Client: The target is an EthD family reductase from Pseudomonadota: MIRITGTYVWREGARFDHETYEREHMALTRELLTPLGLTRLEAERFLHPKGPRAGEPVAATNAYFASLEQAQAALAQAGAQLAAHVAQYTDLQPQLRLSQLTSIA

The starting nanobody is: EVQLLESGGGEVQPGGSLRLSCAASGFTSDELASSWYRQAPGKQREWVSVITDGGSTKYAESVKGRFTISRDNAKNTLYLQMSSLRAEDTAVYYCAKLLWDGGLLKLYWGQGTLVTVKP

Predicted starting complex, target first:
Amino acid sequence: MIRITGTYVWREGARFDHETYEREHMALTRELLTPLGLTRLEAERFLHPKGPRAGEPVAATNAYFASLEQAQAALAQAGAQLAAHVAQYTDLQPQLRLSQLTSIA
Amino acid sequence: EVQLLESGGGEVQPGGSLRLSCAASGFTSDELASSWYRQAPGKQREWVSVITDGGSTKYAESVKGRFTISRDNAKNTLYLQMSSLRAEDTAVYYCAKLLWDGGLLKLYWGQGTLVTVKP
């Protein structure tokens, strides 16, 4: 199982609209990636009781695929439209990573 | 510095052919995918075709059977062979590359090359 992770790291003075991210961006992500092999989609909201400090993650998108080829092609096909939507909820840029998962328990 | 430079655009009659090139420089061999996008005036940029580092290719339905993506690794050049061109293919065409850069995935863009299919 392959996962694409996009992590938003807090910067002093940044804006992050969690409601728009979780509703509108996740709906767009599901719409664009489902025909490209998406098997699971998660939005993480990182918990910061006293607010985030610079350098700490505030949110992450996790998108799951059966194969590396599907994940690579999906990002290449849909990445531009997804990136264009980011400004609707934040002035941060996501850090993208690609990983292979092994289920242990 | 990653640089992507498209060329080969121009004017063509309906039914004609063009070959676009994208010369790449300034990065390692950690490319995961290369793709072509296009943007018609007043429209969103849309995906056209992709080739992965494993050589797998895919095409948008609107260009399937008419366009062929390929690459020459020795020249570090991506190609898009376009044939049976139609007026709706008129757009600025962009090269894009998905690279593994410093442990992160990054999508890089060229500046674009204009293709005009005369009515």

Consultant: Every structure and outcome here is a computed prediction, not a measurement.

Client: The first step swaps binder residues Ser35Ala and Leu105Asp. Ser35 grazes target Ala76. Leu105, in CDR3, packs against target strand residues Leu96, Arg97 and Leu98, pairing backbones with Leu96.

Consultant: It ranks worse, so the start remains the reference. Asp105 keeps only the packing on target Leu96 and loses the backbone hydrogen bond. A charge probably suits this greasy patch poorly.

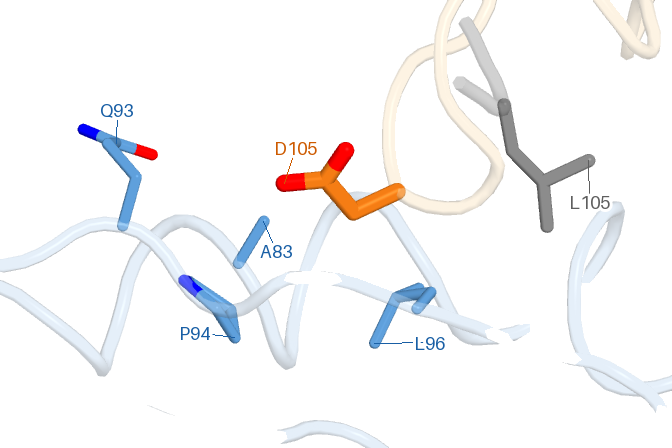
Leu105Asp near target Pro94 and Leu96, with the old binder laid onto the new pose (old side chain gray, new orange, target blue). Each close-up shows one of several predicted models, with close polar atoms joined by dashes; a bond that most other predictions lack is treated as absent in the text.

Client: What about Asp53Glu, Lys58Arg and Trp100Arg? In CDR2, Asp53 brushes target Gln72 and Lys58 rests on target Ala73. Trp100, in CDR3, has no steady contact.

Consultant: This ranks far better and becomes the reference. Glu53 hydrogen-bonds to target Gln72, Arg58 stays on target Ala73, and Arg100 grazes target Leu98. Binder Thr52 and Gly54 gain hydrogen bonds to target Glu69. Glutamate's longer reach may help, but no swap is isolated.

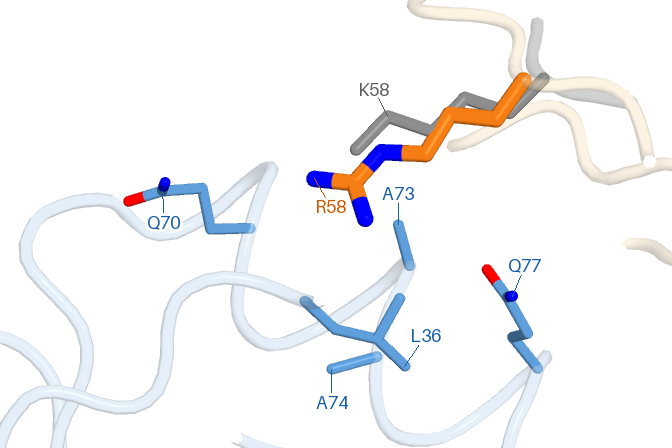
Lys58Arg beside target Gln70, Ala73 and Gln77.

Client: And Leu98Trp in CDR3? The binder's leucine leans on target Leu75.

Consultant: It ranks better and is carried forward. Trp98 hydrogen-bonds to the target Leu75 backbone and covers target Leu75, Ala76, Gly79 and Leu96. The broad indole apparently bridges helix and strand while its NH supplies a donor.

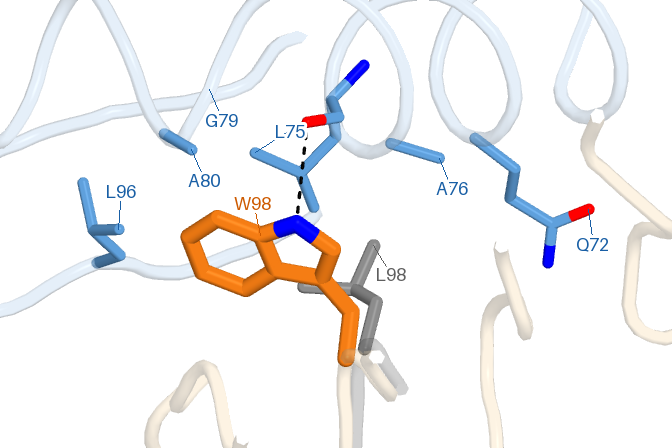
Leu98Trp among target Leu75, Ala76, Gly79 and Leu96.

Client: Ser34Met, in CDR1? The serine has no lasting target contact.

Consultant: That ranks worse. Methionine finds no partner either, so the contacts don't explain it.

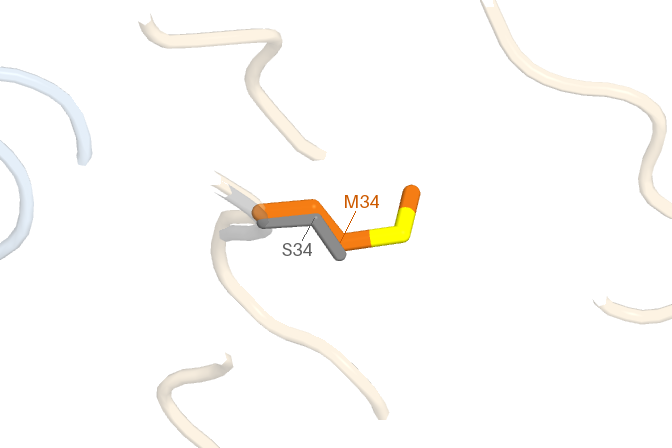
Ser34Met, with no target residue close enough to draw.

Client: Ser56Asp with Trp98Tyr? Ser56, in CDR2, skims target Glu69, and Trp98 spans the helix and strand.

Consultant: The pair ranks worse. Asp56 puts negative charge near target Glu69, while Tyr98 loses the hydrogen bond and contacts only target Leu75 and Ala76. Repulsion and lost coverage could both contribute.

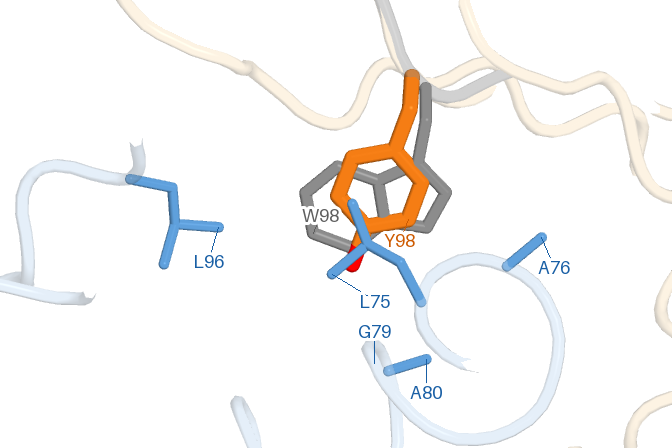
Trp98Tyr near target Leu75, Ala76 and Leu96.

Client: Thr52Lys, Gly54Glu and Leu105Ile? In CDR2, Thr52 sits against target Gln72 and Ala73, and Gly54 grazes that glutamine. Leu105 lies along the target strand.

Consultant: Together they rank worse, although Lys52 forms a salt bridge with target Glu69. Glu54 makes only slight contact, Ile105 trades target Arg97 for Leu75, and Trp98 loses target Ala76. The longer CDR2 side chains may disturb the fit.

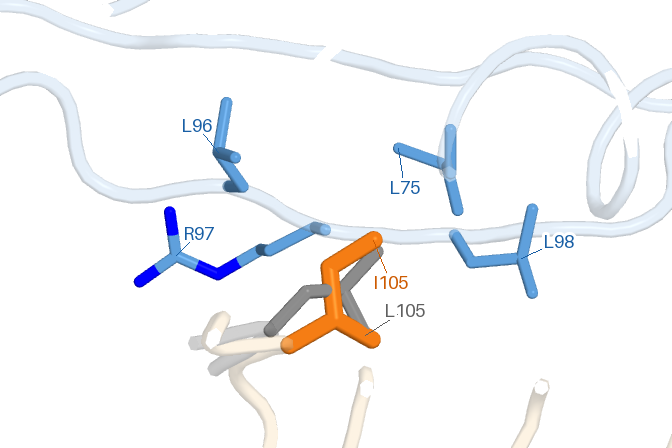
Leu105Ile beside target Leu75, Leu96, Arg97 and Leu98.

Client: What about Leu105Ile alone, from the same strand contacts?

Consultant: It ranks about the same, and the reference keeps leucine. Ile105 preserves those contacts and the backbone bond, adding target Leu75. The previous loss therefore probably involves the CDR2 swaps.

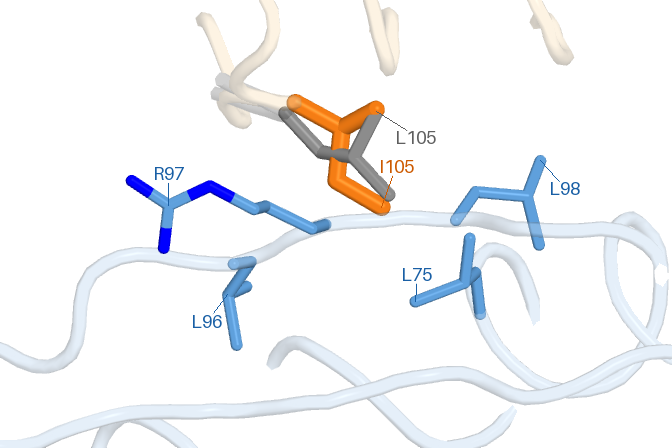
Leu105Ile against target Leu75, Leu96, Arg97 and Leu98.

Client: Glu53Leu? In the current reference, Glu53 only brushes target Gln72.

Consultant: Leucine ranks worse, with the same faint contact. Perhaps a polar side chain suits the neighbouring amide better, but the contacts show no cause.

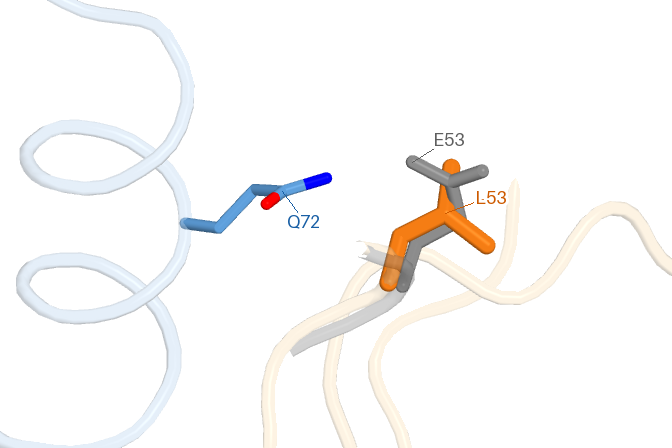
Glu53Leu next to target Gln72.

Client: Leu32Ser and Ser35Phe, both in CDR1? Leu32 lightly touches target Gln72 and Leu98, and Ser35 grazes target Ala76.

Consultant: This step ranks worse. Phe35 settles on target Ala76, but Trp98 loses target Ala76 and Gly79, and Leu105 loses target Arg97. The new ring may crowd the tryptophan, though Ser32, which only skims target Gln72, could share the blame.

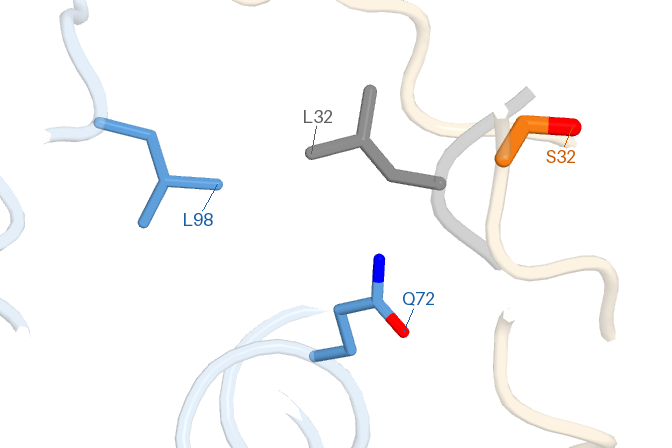
Leu32Ser near target Gln72 and Leu98.

Client: Glu53Tyr with Arg100Tyr? The old residues just reach target Gln72 and Leu98, respectively.

Consultant: The two tyrosines rank worse. They make the same glancing contacts, while Leu105 loses its packing on target Arg97 and Leu98. The rings seem to add bulk without adding grip.

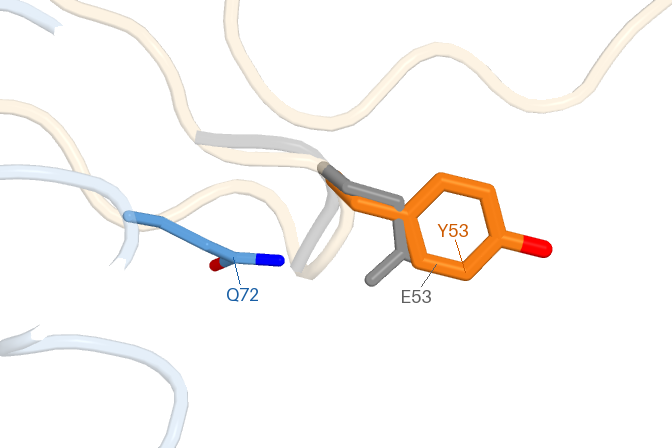
Glu53Tyr next to target Gln72.

Client: Trp98Tyr by itself? Tryptophan bonds to the target Leu75 backbone and also covers target Ala76, Gly79 and Leu96.

Consultant: It ranks worse. Tyr98 packs against target Leu75 and Ala76 only, without the hydrogen bond, suggesting that being aromatic is not enough.

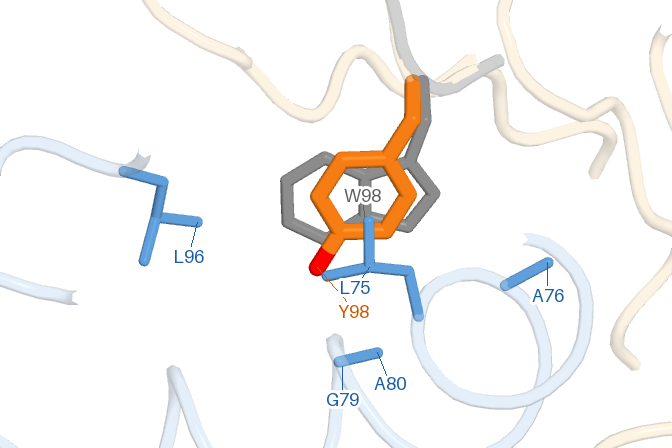
Trp98Tyr among target Leu75, Ala76, Gly79 and Leu96.

Client: And Trp98Ile, starting from those same contacts?

Consultant: Isoleucine also ranks worse, retaining just target Leu75 and Ala76. It has no side-chain donor and is probably too short to reach the strand.

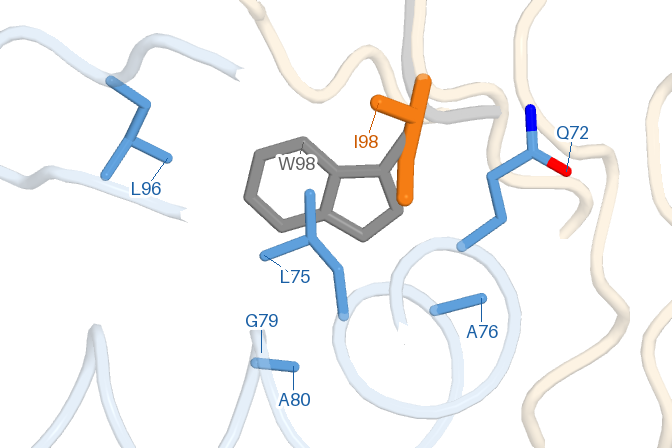
Trp98Ile near target Leu75, Ala76 and Leu96.

Client: Glu53Asp and Trp98Leu restore two starting residues. Glu53 grazes target Gln72, and Trp98 bridges helix and strand. What happens?

Consultant: The design ranks worse. Binder Leu98 holds only target Leu75, Asp53 sits near the like-charged target Glu69, and Thr52 loses target Gln72. Both reduced packing and repulsion are plausible causes.

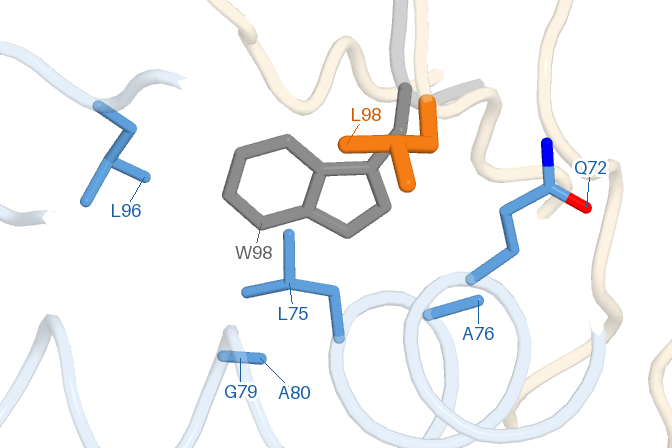
Trp98Leu beside target Leu75, Ala76 and Leu96.

Client: Ala33Ser with Gly54Asp? Ala33, in CDR1, skims target Gln72 and Ala76, and Gly54 skims that glutamine too.

Consultant: This ranks better and is the new reference. Ser33 keeps those light contacts and Asp54 only grazes target Glu69. However, Arg58 gains a salt bridge to that glutamate, Thr52 packs against it, and Glu53 gains a backbone hydrogen bond with target Gln72. The benefit looks indirect, perhaps from CDR2 settling differently.

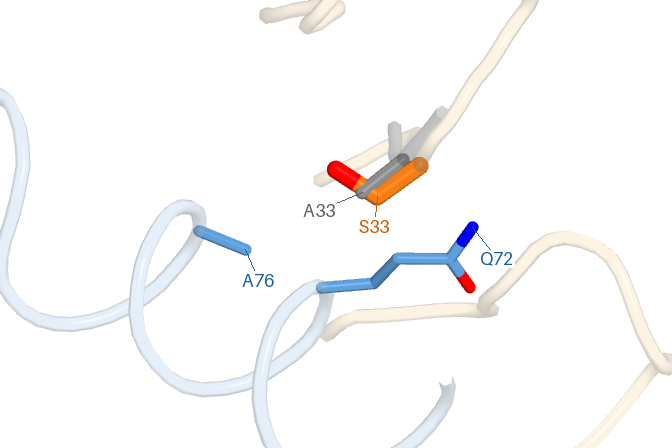
Ala33Ser near target Gln72 and Ala76.

Client: Thr52Val? The threonine now contacts target Glu69, Gln72 and Ala73.

Consultant: The ranking is essentially unchanged, so threonine stays. Val52 keeps target Gln72 and Ala73 but not Glu69. Compact shape seems to matter more here than the hydroxyl.

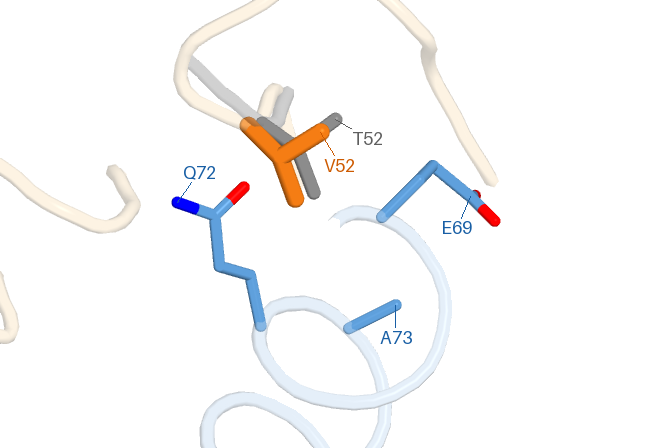
Thr52Val against target Glu69, Gln72 and Ala73.

Client: Arg100Phe and Leu105Phe? Arg100 brushes target Leu98, and Leu105 lies along target Leu96, Arg97 and Leu98.

Consultant: That ranks far worse. Phe100 has no steady contact. Phe105 keeps the backbone bond but stops packing on target Leu96, and several helix contacts go, including a hydrogen bond from Glu53 to target Gln72. The rings may shift the binder, though neither swap is isolated.

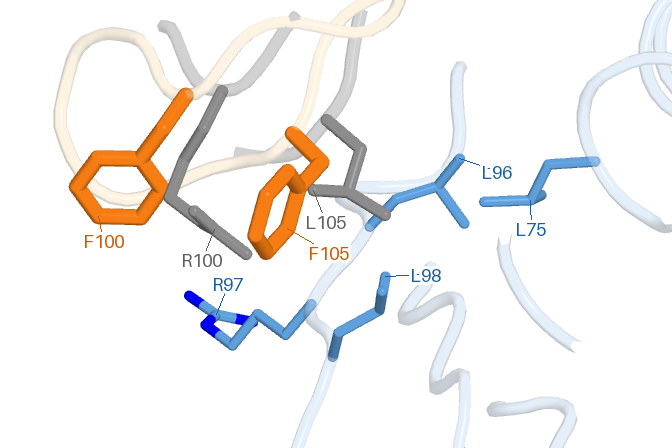
Leu105Phe and Arg100Phe with target Leu75, Leu96, Arg97 and Leu98.

Client: Ser33Tyr, Glu53Tyr and Arg58Lys? Ser33 grazes target Gln72 and Ala76, Glu53 hydrogen-bonds to that glutamine, and Arg58 pairs with target Glu69 while resting on target Ala73.

Consultant: It ranks far worse. The prediction cannot place the binder reliably, so there are no new contacts to interpret. Added bulk and lost polar bonds are only guesses.

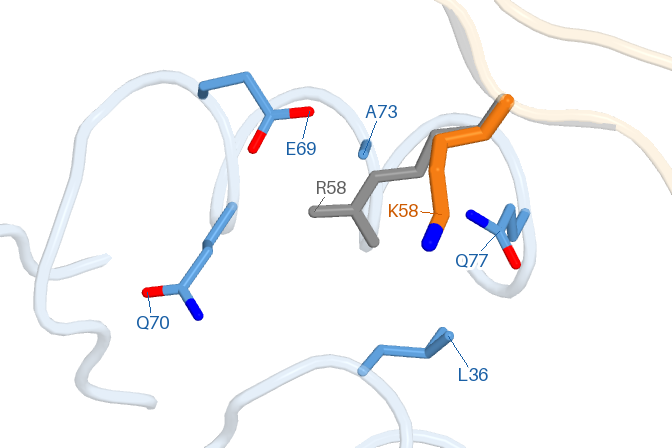
Arg58Lys near target Glu69 and Ala73, with the variant laid onto the earlier design's pose.

Client: Which design is best overall?

Consultant: The one carrying Ala33Ser, Asp53Glu, Gly54Asp, Lys58Arg, Leu98Trp and Trp100Arg. It ranks far better than the start, with a confidently predicted interface: EVQLLESGGGEVQPGGSLRLSCAASGFTSDELSSSWYRQAPGKQREWVSVITEDGSTRYAESVKGRFTISRDNAKNTLYLQMSSLRAEDTAVYYCAKWLRDGGLLKLYWGQGTLVTVKP

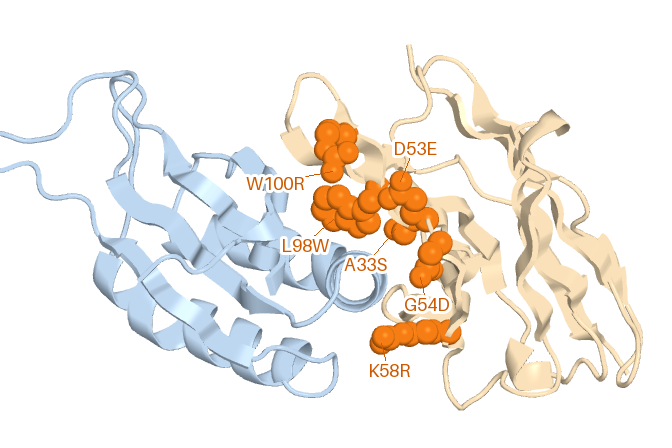
The final complex, with the target pale blue, the binder pale orange and side chains that differ from the start as orange spheres.

Client: What does this target want from a binder?

Consultant: The predictions favor a hydrophobic CDR3 and a largely polar CDR2. Binder position 98 prefers tryptophan, which bonds to the target Leu75 backbone and reaches target Leu96, over leucine, isoleucine or tyrosine. Position 105 suits leucine or isoleucine, paired with the target strand, beside Leu104 on target Gln95 and Arg97.

In CDR2, they favor compact threonine or valine at 52, glutamate at 53 facing target Gln72, and arginine at 58 facing target Glu69, although arginine is never tested alone. Framework residues Tyr37, Trp47 and Trp109 also contact the target's helical surface but are never varied.

Avoid methionine at 34 and leucine at 53. With less certainty, since these swaps come in combinations, avoid aspartate at 53, 56 or 105, and aromatic rings at 33, 35, 53, 100 or 105.